# Supplementary Note: Substitutions in a Three-Helix Minibinder Against a Chryseobacterium Rhodanese Domain

The target is a rhodanese domain-containing protein from Chryseobacterium, and the sequence used may be only one domain of it. Rhodanese domains are best known for sulfur transfer chemistry.

Target sequence: MRNQIWGFIFVTSALLSACKTSTTATAQNNALPNIKEVVNSNDVTLVDVRVPEQYKEGTAKNAINIPLADIQSNIGSLKGKKVVVFCNKGIQADQAVQILKKNGVDVYDGTSWKNVKAIQEENAAPK

The binder is a 76-residue minibinder built from three helices.

Starting binder sequence: DMAKLLKAVREAFGEENRDYADDVVDFLYVAQRENPSIKSPEAIAKAVADYMREHMPEFSPEQIDEIVEKLKKILS

Predicted starting complex, target first:
């Protein structure tokens, strides 16, 4: 009986990870455009940060390839643009976002190339 | 040679884990540029194991060891 109560208390640390509940919906609605709207903008620059060998196998429509290792040296070409970065699972995309934001680039996290491609395909569907 | 490394890592992970394999290769591309001593099969395997332990809780310690041992053999 008492061991189950203690287990539930430490599971609330995972509920504290649900801080997403208190910040996600409100902050996104108030401050940032929807990622789907950004991806489908006419003026978006889509950047695949994966290695070239993966990019060549397939990527989101109209994406360019700037591997994460090369993002720092390519900041100049991205300044003044609306940029979406993406990778395989989002880890390298998060790092690219941090570098680009620190340098004043208007950048958004697209997470994965499959997510960005799915967003594009959803927008292209007949109405 | 990223093409060879990509092939080796994909083989070590298996087709069912392809997205994980590709993520590891993206990590290695950065890691090797930051630390060029990550070249031997042993150094690559260690870097991969450390990355998987930190970022891939879906894999048990035993699964990680199996994958990196297989990777090490493929690269040898």
């Amino acid at each position: 009986m008492r061991n189950q109560i203690w287990g539930f208390i430490f599971v609330t640390s995972a509920l504290l990870s649900a801080c997403k509940t208190s910040t996600t919906a409100t902050a996104q609605n108030n401050a940032l455009p929807n990622i789907k709207e950004v991806v489908n903008s006419n003026d978006v620059t889509l950047v695949d940060v994966r290695v070239p060998e993966q990019y060549k196998e397939g990527t989101a429509k109209n994406a360019i390839n700037i591997p994460l290792a090369d993002i720092q040296s390519n900041i100049g070409s991205l300044k003044g643009k609306k940029v979406v970065v993406f990778c395989n699972k989002g880890i390298q995309a998060d790092q690219a976002v941090q570098i680009l934001k620190k340098n004043g680039v208007d950048v958004y996290d697209g997470t994965s190339w499959k997510n960005v491609k799915a967003i594009q395909e959803e927008n292209a569907a007949p109405k | 040679d990223m093409a060879k490394l990509l092939k080796a890592v994909r083989e070590a992970f298996g087709e069912e884990n392809r997205d994980y394999a590709d993520d590891v290769v993206d990590f290695l591309y950065v890691a090797q540029r930051e630390n060029p001593s990550i070249k031997s099969p042993e150094a690559i395997a260690k870097a991969v194991a450390d990355y998987m332990r930190e970022h891939m809780p879906e894999f048990s310690p035993e699964q990680i060891d199996e994958i990196v041992e297989k990777l090490k053999k493929i690269l040898s």

The site on the target combines helical residues (E53, Q54, E57, L68, A69, D70, I91, Q92) with loop residues (R50, V51, P67, N88, K89). It therefore offers acidic, basic, polar and greasy patches close together. In the starting model, helix 2 of the binder supplies most of the contacts, and helices 1 and 3 add the rest.

Both the structures and the effects described here are computed; nothing has been measured in a laboratory. Each step compares a variant with the best design so far, and a substitution is carried forward only when the text says so.

## Step 1: D23E

The D23E variant is predicted to lose affinity for the target. D23 sits on helix 2 of the binder and packs against the target's K89. The glutamate keeps that contact and adds one to I91, while the binder's R18, also on helix 2, loses its salt bridge with the target's E57. Charge is unchanged and the side chain is only longer, so the extra length is probably what fits less well here. The starting design remains the best design so far.

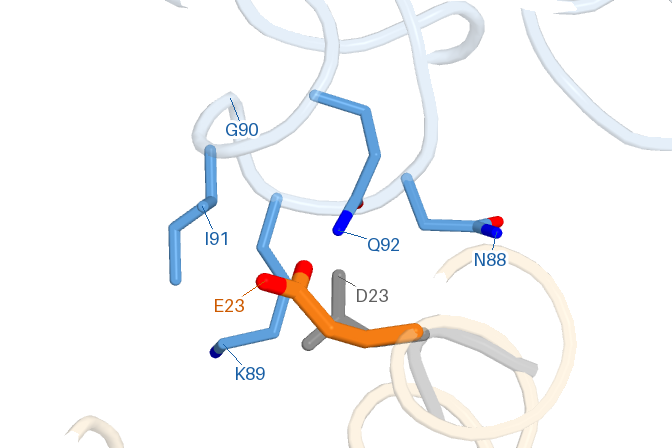
Close-up of D23E, with the old side chain in gray, the new one in orange and target residues N88, K89, G90, I91 and Q92 in blue. Dashes in these pictures mark polar contacts in a single prediction; the discussion ignores those that don't recur across predictions.

## Step 2: D26F

Evaluated: D26F. This binder is predicted to bind far more weakly than the best design so far. D26, on helix 2, is the busiest residue in the starting interface. It packs on the target's R50 and Q92, and its side chain hydrogen-bonds to Q54, to N88 and to the backbone of V51. With phenylalanine, the model no longer places this part of the interface with confidence, so no new contacts can be read. A likely reason for the large loss is that an aromatic ring cannot replace a charged, hydrogen-bonding group. Aspartate stays.

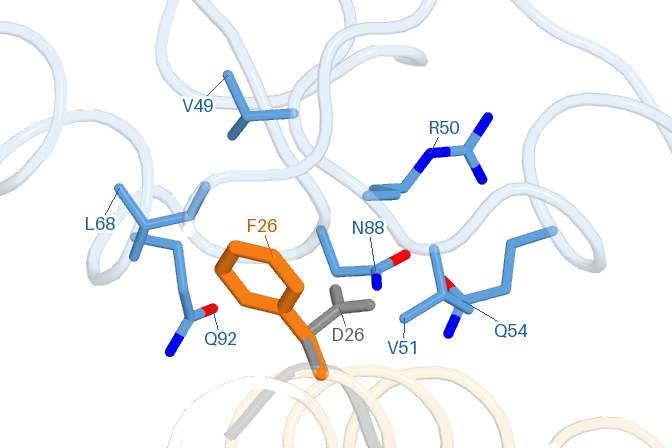
Close-up of D26F, the variant laid onto the earlier design's pose, with target residues V49, R50, V51, Q54, L68, N88 and Q92.

## Step 3: Y51M

If Y51M is made in this binder, predicted binding to the target goes down. Y51 lies on helix 3, where it forms a hydrogen bond with the target's Q92. The methionine makes no lasting contact with the target. Methionine is greasy and has no hydroxyl group, so the loss of that polar link plausibly accounts for the result. Tyrosine is kept.

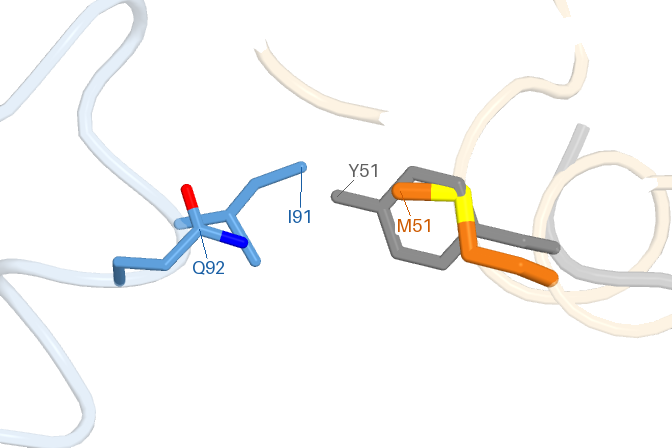
Close-up of Y51M, with target residues I91 and Q92.

## Step 4: N35D

When N35D is introduced, the modelled complex with the target is essentially no different. N35 belongs to a loop of the binder and has no stable contact with the target, and the aspartate that replaces it has none either. The substitution adds a negative charge, but apparently too far from the target to matter. It is not carried forward.

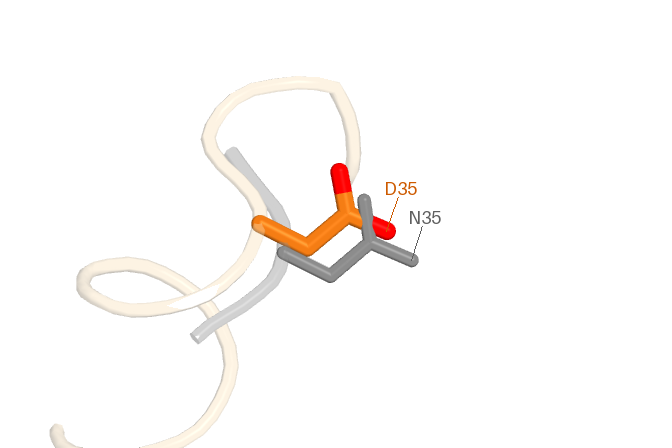
Close-up of N35D, where no target residue is close enough to be drawn.

## Step 5: M56F

Under M56F, predicted binding to the target is better. Position 56 is in the loop that follows helix 3. The original methionine makes no stable contact with the target, whereas the phenylalanine packs against K89. A broad aromatic ring can rest against the greasy part of a lysine side chain and also tends to sit well beside its positive charge, which may explain the gain. M56F is carried forward, and the design containing it becomes the best design so far.

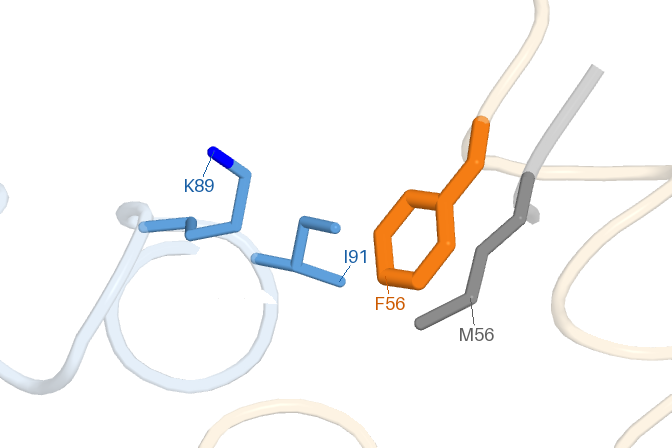
Close-up of M56F, with target residues K89 and I91.

## Step 6: V25P

Re: V25P on this binder, the prediction is that it binds the target far more loosely. V25 is on helix 2 and only grazes the target's V51 and Q54, and the proline grazes the same two residues. The changes appear elsewhere on the helix: R18 loses its salt bridge with E57, and V30 no longer packs on L68. Proline is poorly tolerated inside helices, so the damage probably comes from disturbing helix 2, not from the small contact at position 25. Valine stays.

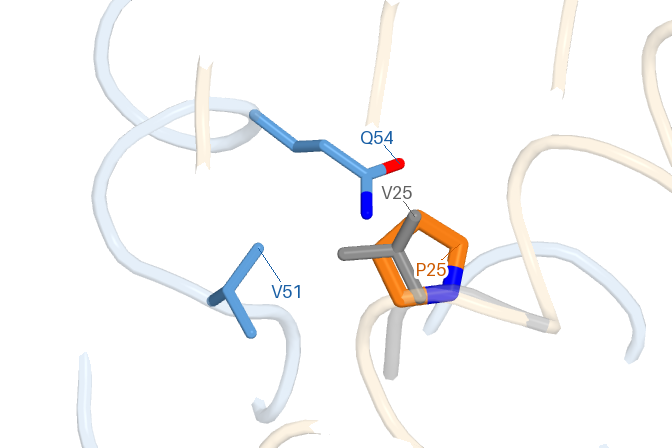
Close-up of V25P, with target residues V51 and Q54.

## Step 7: D23E

The D23E variant, now tried alongside F56, is predicted to lose much of its affinity for the target. As before, the glutamate packs on K89 and I91, and this time it also hydrogen-bonds to Q92. Those additions come with losses: H55 on helix 3 no longer packs on I91, and F56 no longer packs on K89. The longer side chain may be competing for space with these neighbors. The step shows that a residue can gain contacts of its own while the interface as a whole is predicted to suffer. Aspartate is retained.

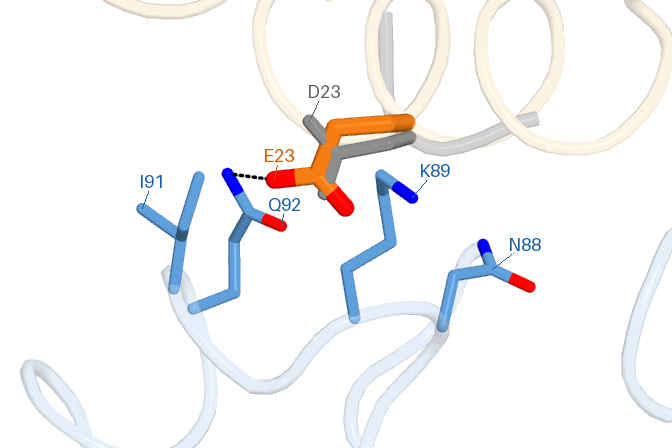
Close-up of D23E, with target residues N88, K89, I91 and Q92.

## Step 8: D26K

Evaluated: D26K. This binder is predicted to bind far more weakly than the best design so far. The aspartate at this helix 2 position packs on R50 and Q92 and hydrogen-bonds to Q54, N88 and the backbone of V51. With lysine, the local pose is again too uncertain to read. Lysine can form hydrogen bonds, but it is longer and positively charged, and it would sit near the target's own R50; that reversal of charge is a probable cause. Aspartate stays.

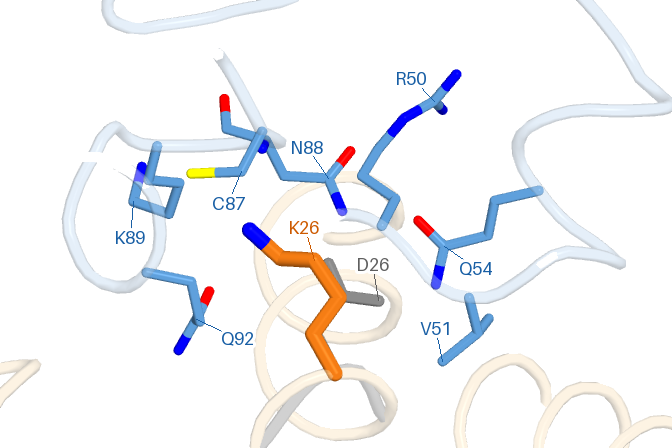
Close-up of D26K, the variant laid onto the earlier design's pose, with target residues R50, V51, Q54, C87, N88, K89 and Q92.

## Step 9: V9A + V25T

If V9A + V25T is made in this binder, predicted binding to the target goes up. Position 9, on helix 1, has no stable target contact before or after. Position 25, on helix 2, grazes V51 and Q54 in both versions. Elsewhere, F56 adds packing on I91, while R18 loses its salt bridge with E57. The direct contacts of the two changed residues do not explain the gain, and because the substitutions arrive together, neither can be credited alone. Both are carried forward, giving a new best design so far.

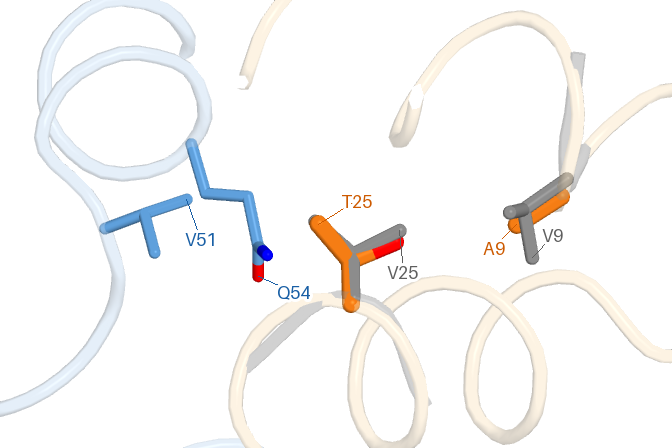
Close-up of V25T and V9A, with target residues V51 and Q54.

## Step 10: R33K

When R33K is introduced, the modelled complex with the target is about the same. R33, on helix 2, packs on A69 and forms a salt bridge with the target's D70. The lysine does both as well. Since arginine and lysine are both long and positively charged, it is reasonable that either can serve opposite an aspartate. The substitution is not carried forward, and arginine remains.

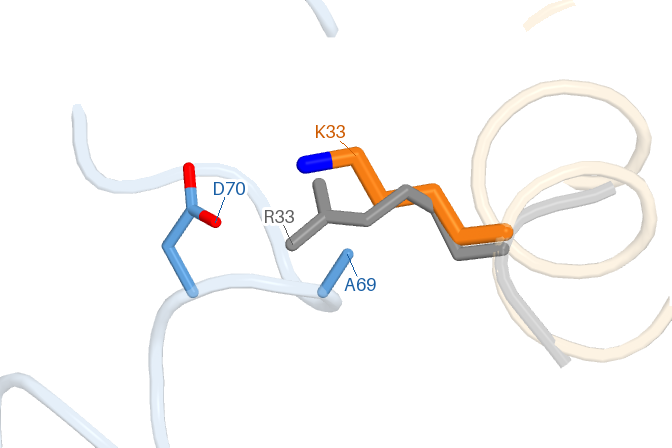
Close-up of R33K, with target residues A69 and D70.

## Step 11: A3S + D23A

Under A3S + D23A, predicted binding to the target is far worse. Position 3, near the start of helix 1, lies at the edge of the target's E53 with either residue. At position 23, alanine still touches K89 but no longer brings a negative charge to that lysine, and F56 loses its own packing on K89. The missing charge is a plausible contributor, although the paired design cannot separate the two substitutions. Neither is carried forward.

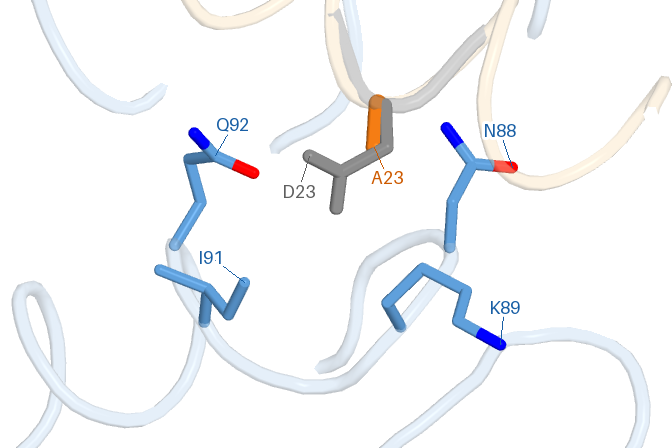
Close-up of D23A, with target residues N88, K89, I91 and Q92.

## Step 12: T25M

Re: T25M on this binder, the prediction is that it binds the target more loosely. Methionine, like threonine, only grazes V51 and Q54. Around it, M2 gains packing on E53, but L6 loses its packing on Q54 and F56 loses its packing on I91. The larger, greasier side chain may shift the binder slightly, though its own contacts do not show why it does worse. Threonine stays.

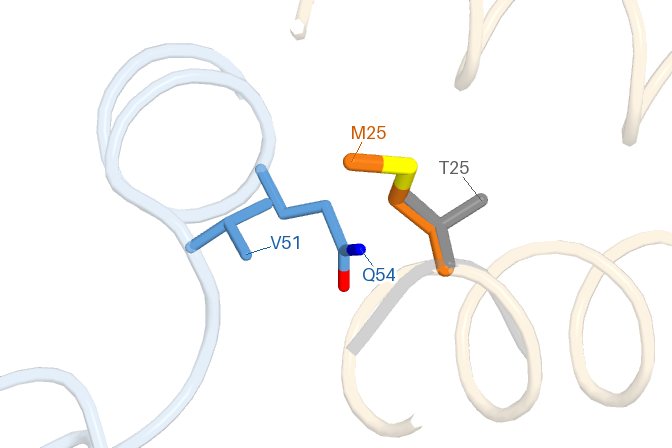
Close-up of T25M, the old binder laid onto the new pose, with target residues V51 and Q54.

## Step 13: A3V + F56T

The A3V + F56T variant is predicted to lose much of its affinity for the target. On helix 1, the valine packs on E53, which the alanine only grazed. In the loop after helix 3, F56 packs on K89 and I91, and the threonine that replaces it reaches no target residue steadily. Losing the large aromatic surface probably matters, in keeping with the gain seen when phenylalanine was introduced there, but A3V may also contribute. The best design so far is unchanged.

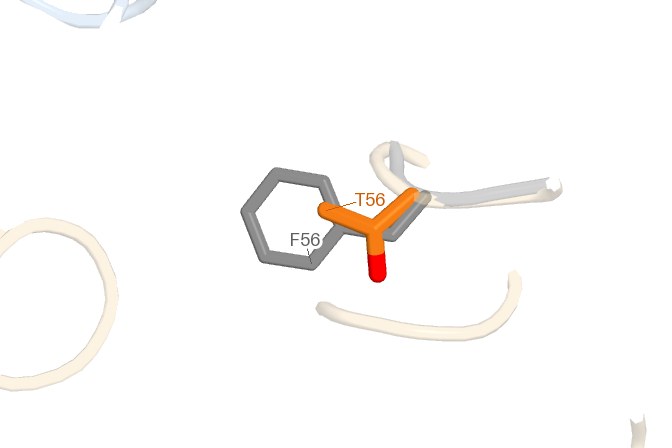
Close-up of F56T, the old binder laid onto the new pose, where no target residue is close enough to be drawn.

## Step 14: D23T + D26Y

Evaluated: D23T + D26Y. This binder is predicted to bind far more weakly than the best design so far. Two neighboring acidic residues of helix 2 are replaced at once: D23, which packs on K89, and D26, with its hydrogen bonds to Q54, N88 and the backbone of V51. Neither new side chain is placed confidently. Both replacements are uncharged, and the loss of negative charge beside K89 and R50 is a likely factor, though the share of each cannot be told apart. Both aspartates stay.

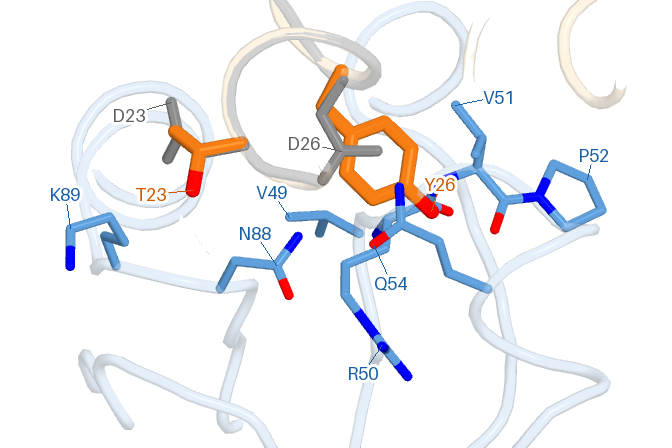
Close-up of D26Y and D23T, the variant laid onto the earlier design's pose, with target residues V49, R50, V51, P52, Q54, N88 and K89.

## Step 15: Y29H

If Y29H is made in this binder, predicted binding to the target goes up. Y29, on helix 2, packs on V51, P67 and A69. The histidine keeps V51 and P67 but gives up A69. Around it, R33 exchanges its packing on A69 for a side-chain hydrogen bond to that residue's backbone, R18 regains its salt bridge with E57, and L6 adds packing on E53. A smaller ring may leave room for these adjustments. Y29H is carried forward in a new best design so far.

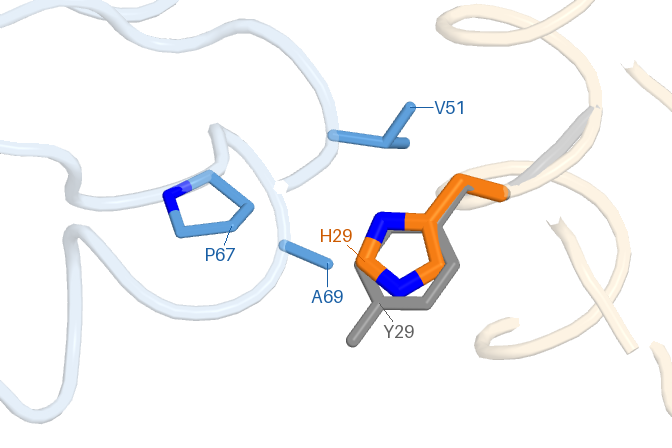
Close-up of Y29H, the old binder laid onto the new pose, with target residues V51, P67 and A69.

## Step 16: V30T

When V30T is introduced, the modelled complex with the target is about the same. V30, on helix 2, packs on L68 and A69, while the threonine only grazes them. R33 returns to packing on A69 and loses its hydrogen bond to that residue's backbone. Threonine is close to valine in size but more polar, so this spot seems to tolerate a modest loss of greasy contact. Valine is kept.

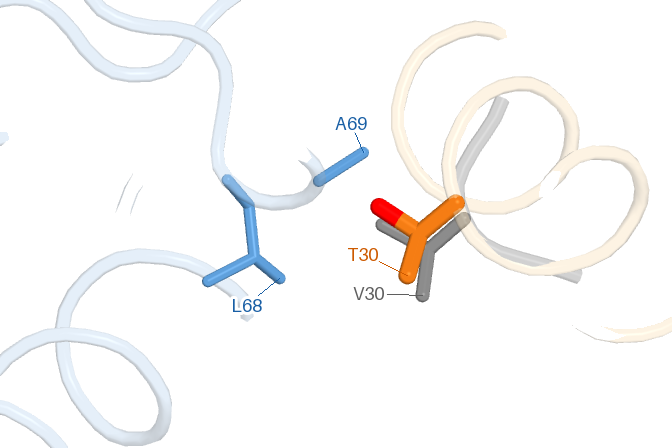
Close-up of V30T, with target residues L68 and A69.

## Step 17: D23Y + D50W

Under D23Y + D50W, predicted binding to the target is far worse. Tyrosine at position 23 packs on both N88 and K89, one residue more than aspartate does. Position 50, on helix 3, has no stable target contact with either residue. H29 and R33 gain packing on A69, but Y20 loses K89, and F56 loses both K89 and I91. The bulky tyrosine may be crowding the other aromatics away from the lysine; a role for D50W cannot be excluded. Neither substitution is kept.

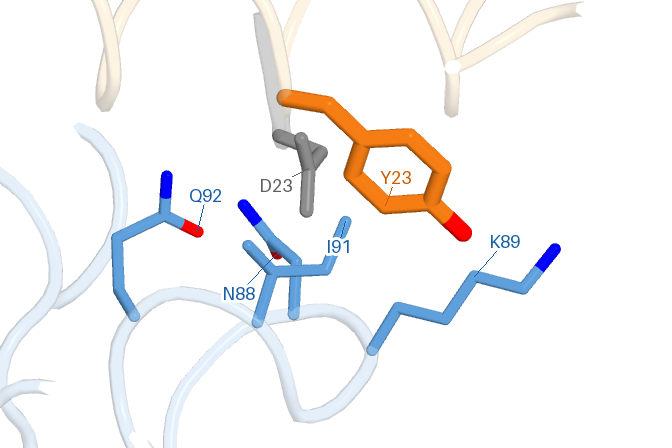
Close-up of D23Y, with target residues N88, K89, I91 and Q92.

## Step 18: A3K

Re: A3K on this binder, the prediction is that it binds the target much like the best design so far. Position 3 sits at the edge of E53, and the lysine, like the alanine, only grazes it. Opposite charges could attract here, but no salt bridge appears in the model, which fits the absence of a clear effect. Alanine stays.

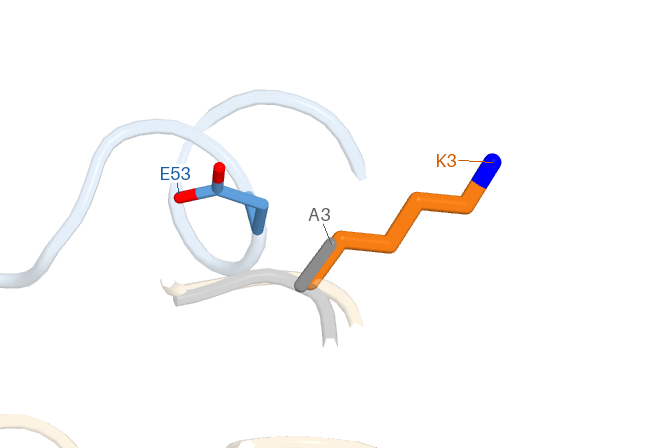
Close-up of A3K, with target residue E53.

## Step 19: D26I

The D26I variant is predicted to lose much of its affinity for the target. This time the pose is readable: isoleucine packs on R50, L68 and Q92, but every hydrogen bond made by the aspartate is gone. D19 gains packing on K89, T25 on V51 and H29 on A69, while L6 loses E53, R18 loses its salt bridge with E57 and H55 loses I91. A greasy side chain cannot form the missing hydrogen bonds, which probably outweighs the added packing. Aspartate is retained.

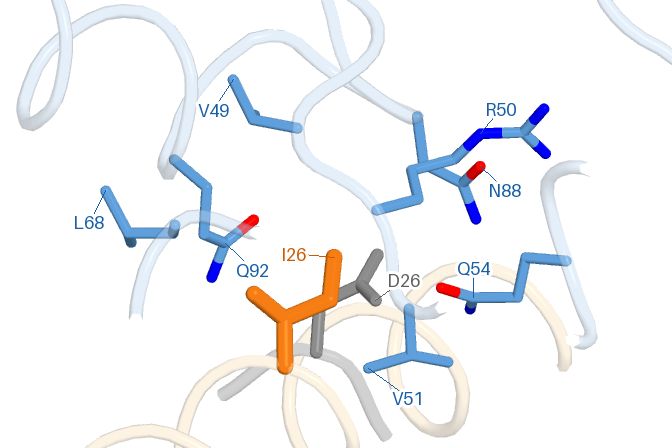
Close-up of D26I, with target residues V49, R50, V51, Q54, L68, N88 and Q92.

## The final design

The overall best is the design reached with Y29H. It differs from the start by V9A, V25T, Y29H and M56F, and it is predicted to bind far better than the starting design, with a confidently modelled interface.

Final binder sequence: DMAKLLKAAREAFGEENRDYADDVTDFLHVAQRENPSIKSPEAIAKAVADYMREHFPEFSPEQIDEIVEKLKKILS

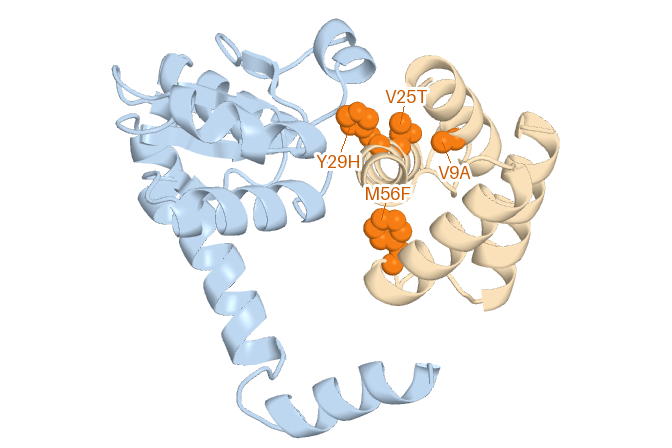
The whole final complex, with the target in pale blue, the binder in pale orange and the side chains that differ from the start as orange spheres.

## What this target wants from a binder

The predictions favor a helix that presents short acidic side chains to the target's R50, N88 and K89 region. Position 26 is the clearest case: aspartate is preferred, and phenylalanine, lysine and isoleucine each fare far worse alone. Position 23 also favors aspartate. Even glutamate is predicted to weaken binding, twice, while alanine, threonine and tyrosine were tried only alongside other substitutions.

Near K89 and I91, the predictions favor a large aromatic at position 56; phenylalanine improves on methionine, and threonine does poorly in a paired test. Position 51 favors tyrosine, which can hydrogen-bond to Q92. Position 29 favors histidine over tyrosine against V51 and P67. Position 33 needs a long positive side chain facing D70, and arginine or lysine will do.

Position 25 accepts threonine, at least together with V9A, but proline and methionine are best avoided. Positions 3, 30 and 35 look permissive for the single substitutions tried. L6, R10, D22 and H55 also touch the target in the final model, but they were never varied, so their importance remains open.

A wider lesson is that counting a new side chain's contacts can mislead. Several variants add contacts at the changed position and are still predicted to bind less well, often as neighboring contacts disappear.